The target is a thioesterase domain-containing protein from Betaproteobacteria.

Target sequence: MTHEQAQNLLDTLFAPWVQALKLRVEQIAEDGVVLRLPFSDQLTHVAGVVCGQVYMAAADTAMVLAVSQSLGEFRPMTTVSLNTSFVRPVSQGDVLVHAQVLKRGKSMVFGDIKLQDEQGRLAAHATTTYALLPG

Starting minibinder sequence: SFQEPFEAADSPAEFTAMMNEIEAAGREDFKNMIGDTQRDLAAAGGTDPKLLKLTADIKREAIKFLNYLDEARRQYQIKLANQ

Structures and outcomes alike are computed rather than measured, with each effect drawn from a comparison of predicted interfaces.

## Round 1: F2Y and P5R

Within the binder, the replacements F2Y and P5R together decrease predicted affinity for the target. Both sit in helix 1, where F2 rests against target L13, F74 and M77, and P5 against target T78 and L133. The variant cannot be placed reliably, so its contacts are unknown. Added polarity may suit this largely nonpolar patch poorly, but neither replacement can be blamed alone. The starting sequence remains the working design, meaning the best so far.

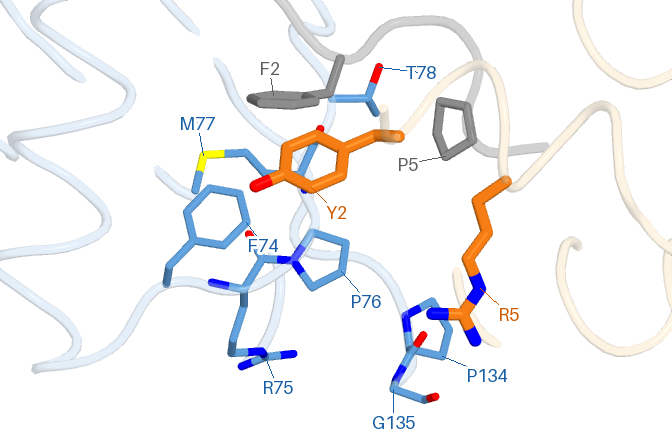
F2Y and P5R laid onto the earlier pose, with old side chains gray, new ones orange and target residues, including F74, M77 and T78, blue. Here and below, any dashes link polar atoms that lie close in one sampled model; only those that persist from model to model count as bonds in the text.

## Round 2: Q3E

As for Q3E, the binder is predicted to end up binding about as well as before. Glutamine and glutamate alike only graze target T78 from helix 1, which may be why the added charge matters little. Elsewhere, binder D57 gains contact with target F110. The working design keeps Q3.

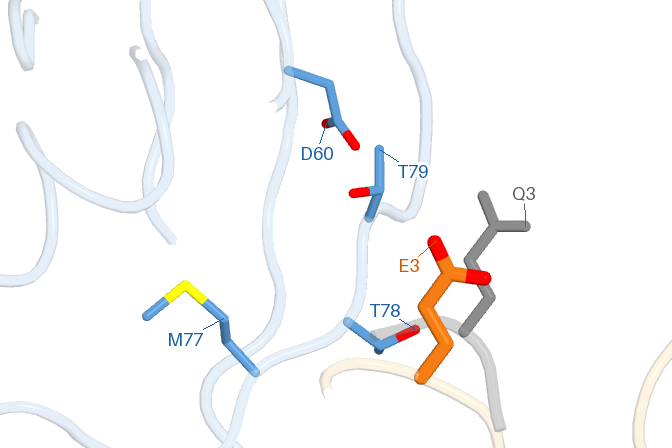
Q3E near target D60, M77, T78 and T79.

## Round 3: K64V

If K64V is introduced, the predicted verdict is improved binding. In helix 3, K64 hydrogen-bonds to target N83, whereas valine merely brushes target V80 and S81. Binder D40 gains a salt bridge to target K103, and binder Y68 stops packing against target T78. The local contacts do not readily explain the gain. K64V is carried forward.

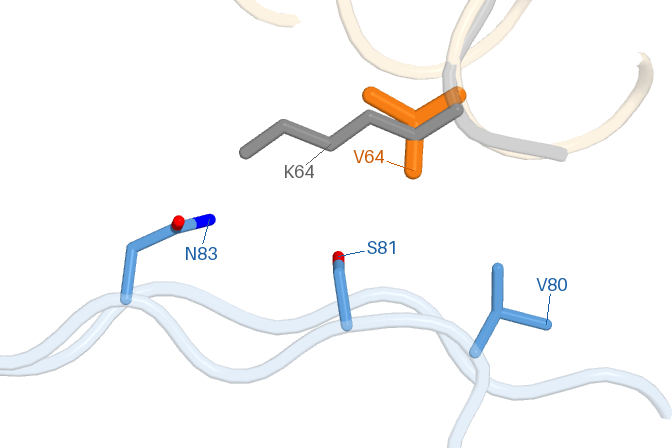
K64V beside target V80, S81 and N83.

## Round 4: I22R and D36N

Consider I22R with D36N. Relative to the working design, predicted affinity is sharply lowered. In helix 2, I22 lies against target P134, while D36 makes only glancing contact with target K103. No dependable bound arrangement emerges for the variant. A long, charged arginine could be a poor partner for the proline ring, though the loss of the aspartate's charge may also count. Both replacements are dropped.

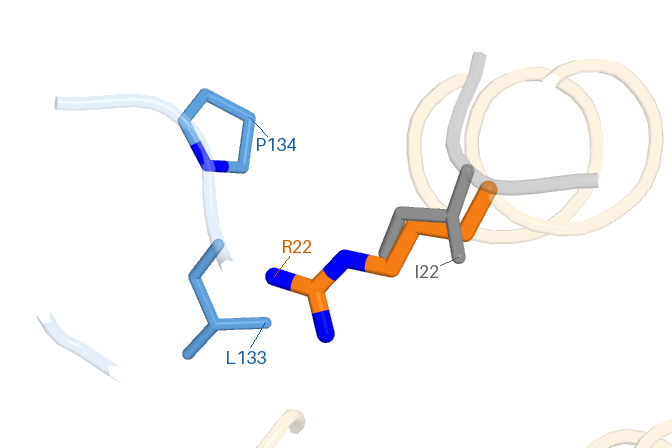
I22R beside target L133 and P134.

## Round 5: I22N

I22N leaves the design a weaker binder in the prediction. Isoleucine packs against target P134, but asparagine finds no lasting partner. At target T78, binder Y68 loses its hydrogen bond and binder Q3 gains one involving backbone. This single replacement suggests that position 22 needs a nonpolar surface to cover the proline, which also fits round 4. I22 stays.

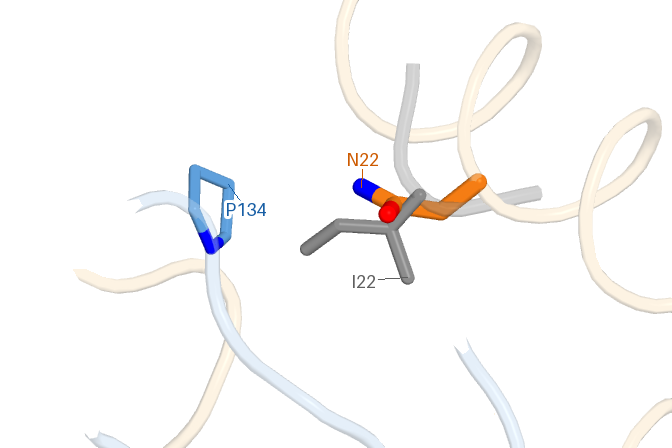
I22N next to target P134.

## Round 6: D29T

D29T seems to diminish predicted affinity greatly. From helix 2, D29 nestles against target G105, K106 and M108, hydrogen-bonding to the backbone of K106, S107 and M108 and also to the S107 side chain. The threonine variant has no trustworthy modelled placement. A carboxylate can accept hydrogen bonds from several directions along a loop, a job that neutral, branched threonine probably cannot do. D29 is retained.

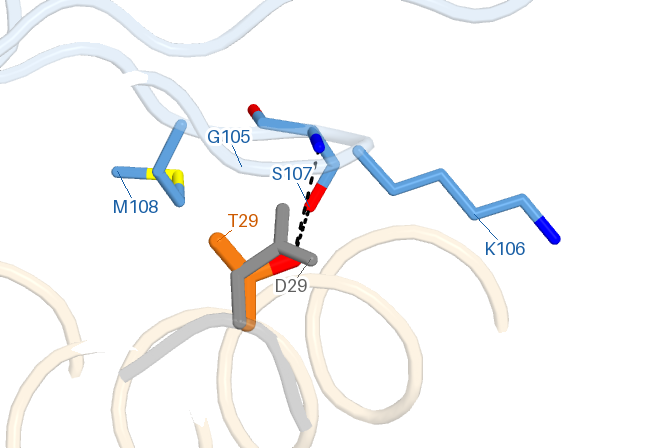
D29T at target G105, K106, S107 and M108.

## Round 7: E4V and A25D

Within the binder, E4V and A25D together increase computed affinity. In helix 1, E4 has no stable contact, whereas V4 packs against target P76, M77 and L133 and forms a backbone-to-backbone hydrogen bond with M77. In helix 2, A25 hardly reaches target S107, whereas D25 lies against target K106.

Binder F2 also gains contacts, although the salt bridge from binder D40 to target K103 is among those lost. Valine plausibly fills a nonpolar patch, and aspartate may complement the lysine's charge, but their contributions are not separated here. Both join the working design.

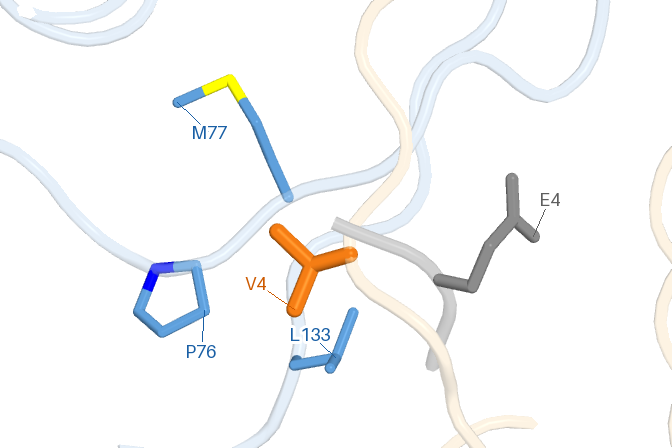
E4V beside target P76, M77 and L133.

## Round 8: D25L

With D25L, the binder ends up with worse predicted binding. Leucine leans on target S107, where aspartate leans on target K106. Binder D29 regains a hydrogen bond to S107, but binder I22 and G26 lose their backbone hydrogen bonds to it. The larger, uncharged side chain may disturb how helix 2 meets this loop, besides giving up a favorable charge near the lysine. D25 stays.

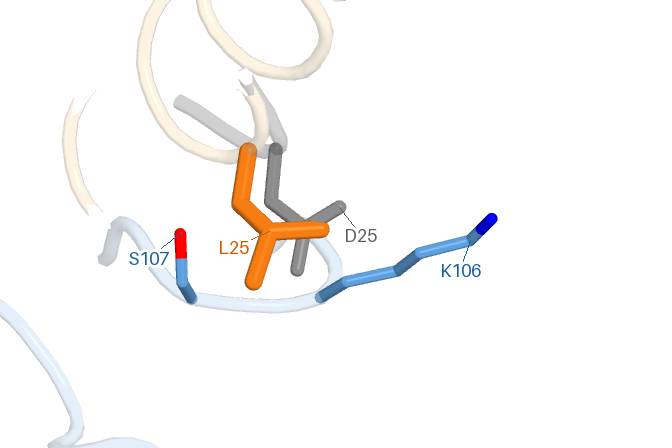
D25L near target K106 and S107.

## Round 9: F2M

If F2M is introduced, the expected result is essentially no change in binding. Methionine preserves packing against the target's L13, V64 and F74, but gives up contact with target F14 and M77 and backbone hydrogen bonds to target D60 and T79. A flexible hydrophobic side chain apparently suffices here, or this end of helix 1 contributes little. The working design keeps F2.

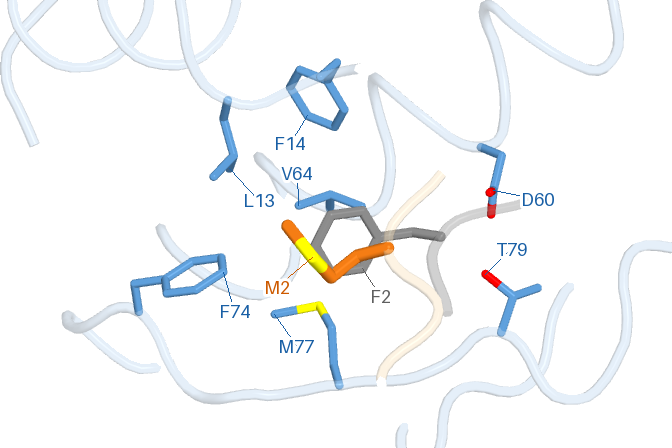
F2M among target L13, F14, V64, F74 and M77.

## Round 10: Y68I

Consider Y68I. Modelled affinity falls far below that of the working design. In helix 3, Y68 hydrogen-bonds to target T78 and packs against both T78 and V80. Isoleucine holds only the V80 contact, and binder F2 loses some of its contacts too. Tyrosine probably suits this strand because it combines reach, a broad ring and a hydroxyl group, none of which isoleucine offers. Y68 is retained.

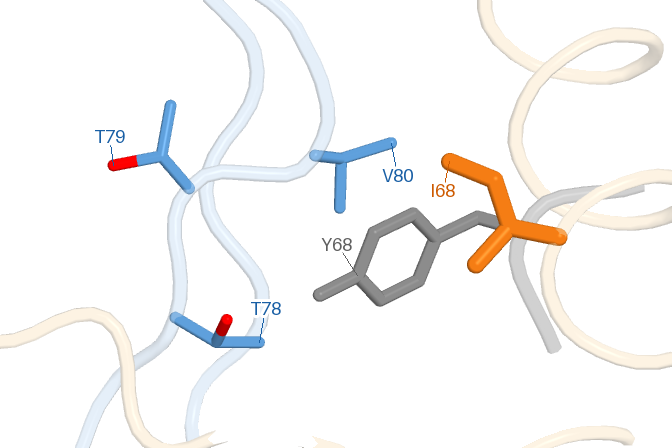
Y68I over target T78, T79 and V80.

## Round 11: Q3E in a new background

Q3E leaves the design about an equally good binder, as predicted earlier. By now Q3 hydrogen-bonds to target T78 and the backbone of target T79. Glutamate trades these bonds for packing on the same residues and brings its negative charge near target D60, to which binder S1 gains a hydrogen bond. The changes may offset one another, or may simply matter little. Q3 stays.

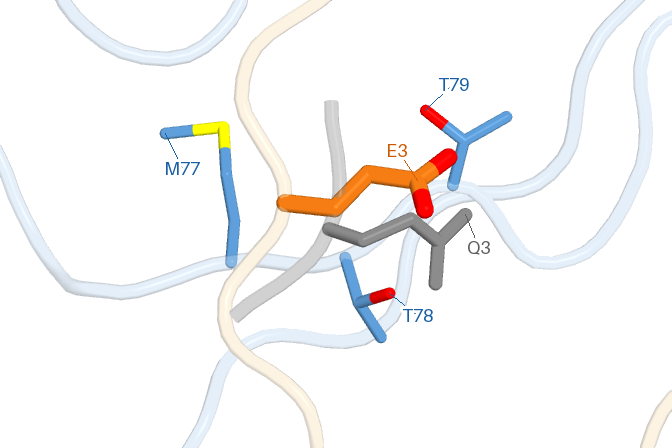
Q3E alongside target M77, T78 and T79.

## Round 12: M33R

M33R seems to cut computed affinity severely. In helix 2, M33 fits against target K103, R104 and M108. Arginine keeps K103 but exchanges the others for target F110, with which binder L54 and I58 lose contact. Binder F30 gains packing on F110 and binder D36 a salt bridge to K103, without making up the loss. A positive charge is likely unwelcome beside the target's lysine and arginine, and may also displace helix 3 from the aromatic ring. M33 is kept.

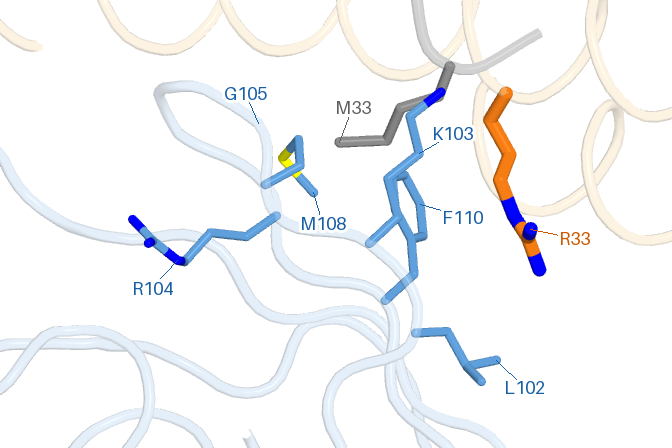
M33R among target K103, R104, M108 and F110.

## Round 13: Q3S

Within the binder, Q3S does not appreciably alter predicted affinity. Serine still hydrogen-bonds to target T78 and also packs against it, but lacks glutamine's bond to the backbone of target T79. Together with the glutamate rounds, this suggests that position 3 tolerates polar side chains of differing size and charge. The working design is unchanged.

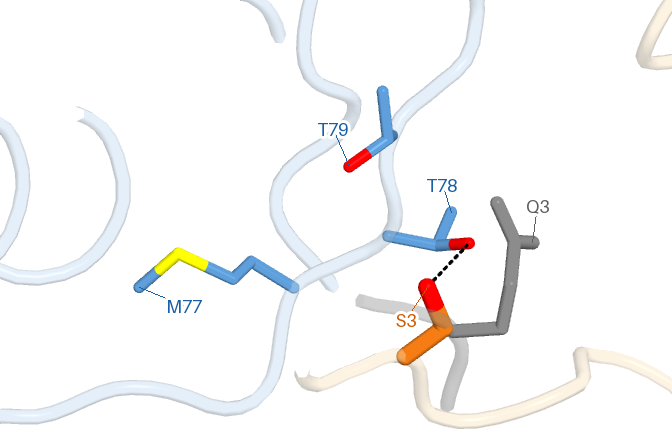
Q3S near target M77, T78 and T79.

## Round 14: P5F

As for P5F, the binder is expected to end up binding better. At this stage P5 only skims target L133, whereas phenylalanine settles against both L133 and T78. Binder S1 and V4 also gain contacts with target T78, while binder F2 lets go of target L13, F14 and D60. The large ring probably fills space that proline leaves open between helix 1 and the target. P5F is carried forward.

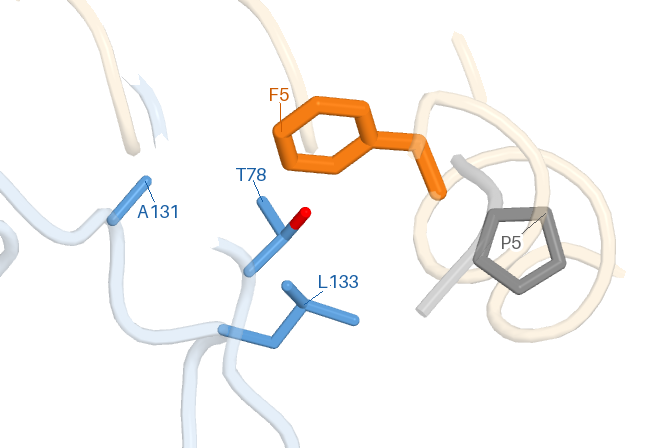
P5F beside target T78, A131 and L133.

## Round 15: D29E

If D29E is introduced, the prediction is little or no change in binding. Glutamate preserves the hydrogen bonds to the backbone of target K106 and S107, loses the one to M108, and packs against target G105, K106 and M108. Set beside D29T, this suggests that the loop needs a carboxylate more than it needs an exact side-chain length. The working design keeps D29.

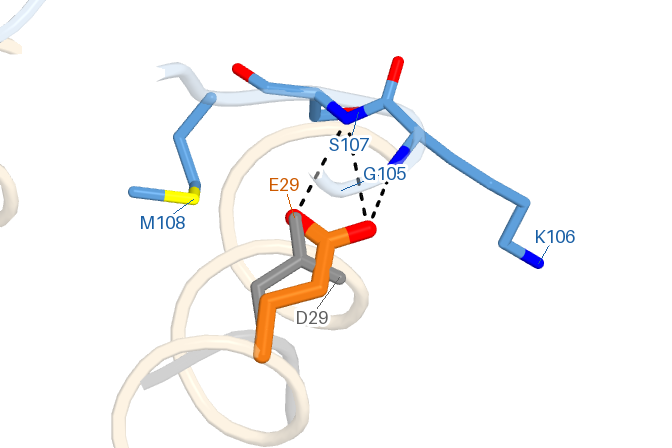
D29E at target G105, K106, S107 and M108.

## Round 16: F5V and E61I

Consider F5V with E61I. Relative to the working design, predicted affinity is greatly lowered. Valine at position 5 loses the ring's hold on target T78 and L133. In helix 3, E61 hydrogen-bonds to target S81, N83 and T129 and touches target F110; isoleucine packs against S81, F110 and T129 but cannot supply those bonds. Lost nonpolar packing, lost polar pairing or both could account for the drop. Neither replacement is kept.

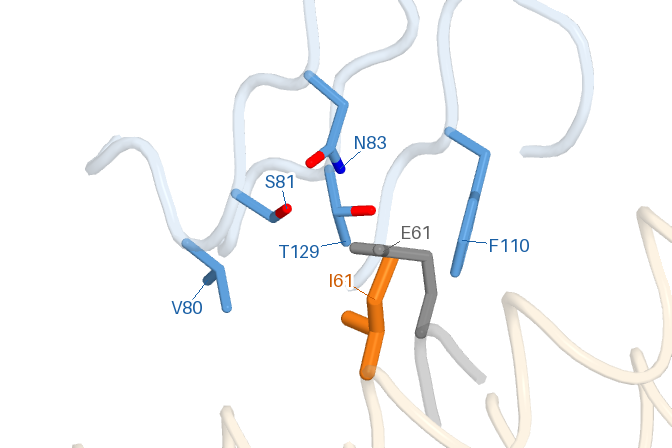
E61I over target S81, N83, F110 and T129.

## Round 17: I58L

I58L makes the design a stronger predicted binder. Both isomers pack from helix 3 onto target F110, so the visible differences lie elsewhere: binder D57 also reaches F110, and binder I22 and G26 form backbone hydrogen bonds to target S107. Moving the side-chain branch away from the backbone may let the helices seat more comfortably. L58 enters the working design.

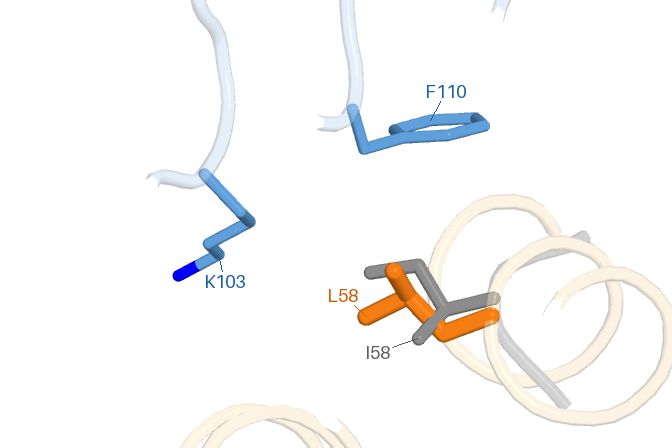
I58L near target K103 and F110.

## Round 18: F30A and L58F

F30A with L58F seems to enhance modelled affinity. In helix 2, F30 packs against target M108, which alanine scarcely reaches. Meanwhile F58 keeps leucine's contact with target F110 and extends to target K103. Binder D36 gains a salt bridge to K103, and binder M33 loses contact with target R104. Removing one ring may make room for the other, but neither replacement is tested alone. Both are kept.

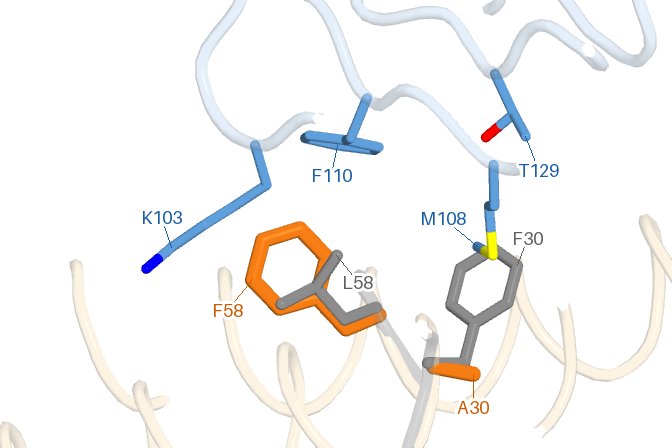
L58F and F30A with target K103, M108, F110 and T129.

## What the predictions favor

The best design overall comes from round 18 and carries E4V, P5F, A25D, F30A, I58F and K64V relative to the start. It is predicted to bind far better than the starting design, with a confidently modelled interface.

Final sequence: SFQVFFEAADSPAEFTAMMNEIEADGREDAKNMIGDTQRDLAAAGGTDPKLLKLTADFKREAIVFLNYLDEARRQYQIKLANQ

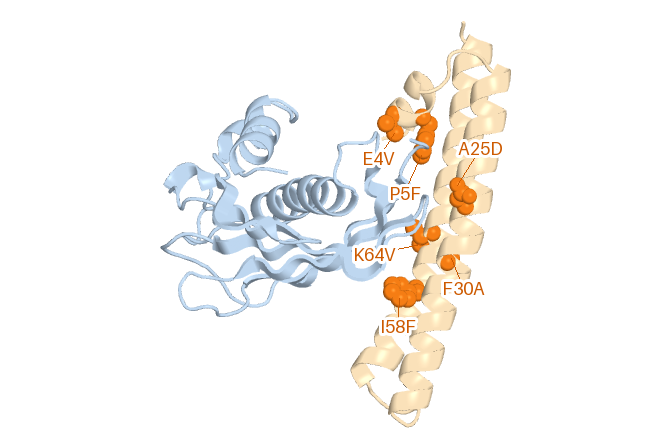
The whole final complex, with the target pale blue, the binder pale orange and side chains that differ from the start as orange spheres.

Around target P76, T78, L133 and P134, the predictions favor nonpolar binder side chains: a large ring at position 5, isoleucine at 22, and valine at 4, whose gain is seen only together with A25D. Binder positions 2 and 3 are more forgiving, with methionine tolerated at the first and glutamate or serine at the second.

Along target K103 to M108, they favor a carboxylate at binder position 29 to bond with the loop's backbone, aspartate at 25 beside target K106, and uncharged methionine at 33. Over the target's strands, they favor tyrosine at binder position 68 for target T78 and V80, and valine over lysine at 64, for unclear reasons. Facing target F110, binder position 58 does better with leucine than isoleucine, and better again with phenylalanine paired with alanine at 30. Binder E61 supplies hydrogen bonds to target S81 and T129, though its importance is not isolated.

The predictions argue against asparagine at binder position 22, leucine at 25, losing the carboxylate at 29, arginine at 33 and isoleucine at 68. They also disfavor the pairs F2Y with P5R, I22R with D36N, and F5V with E61I.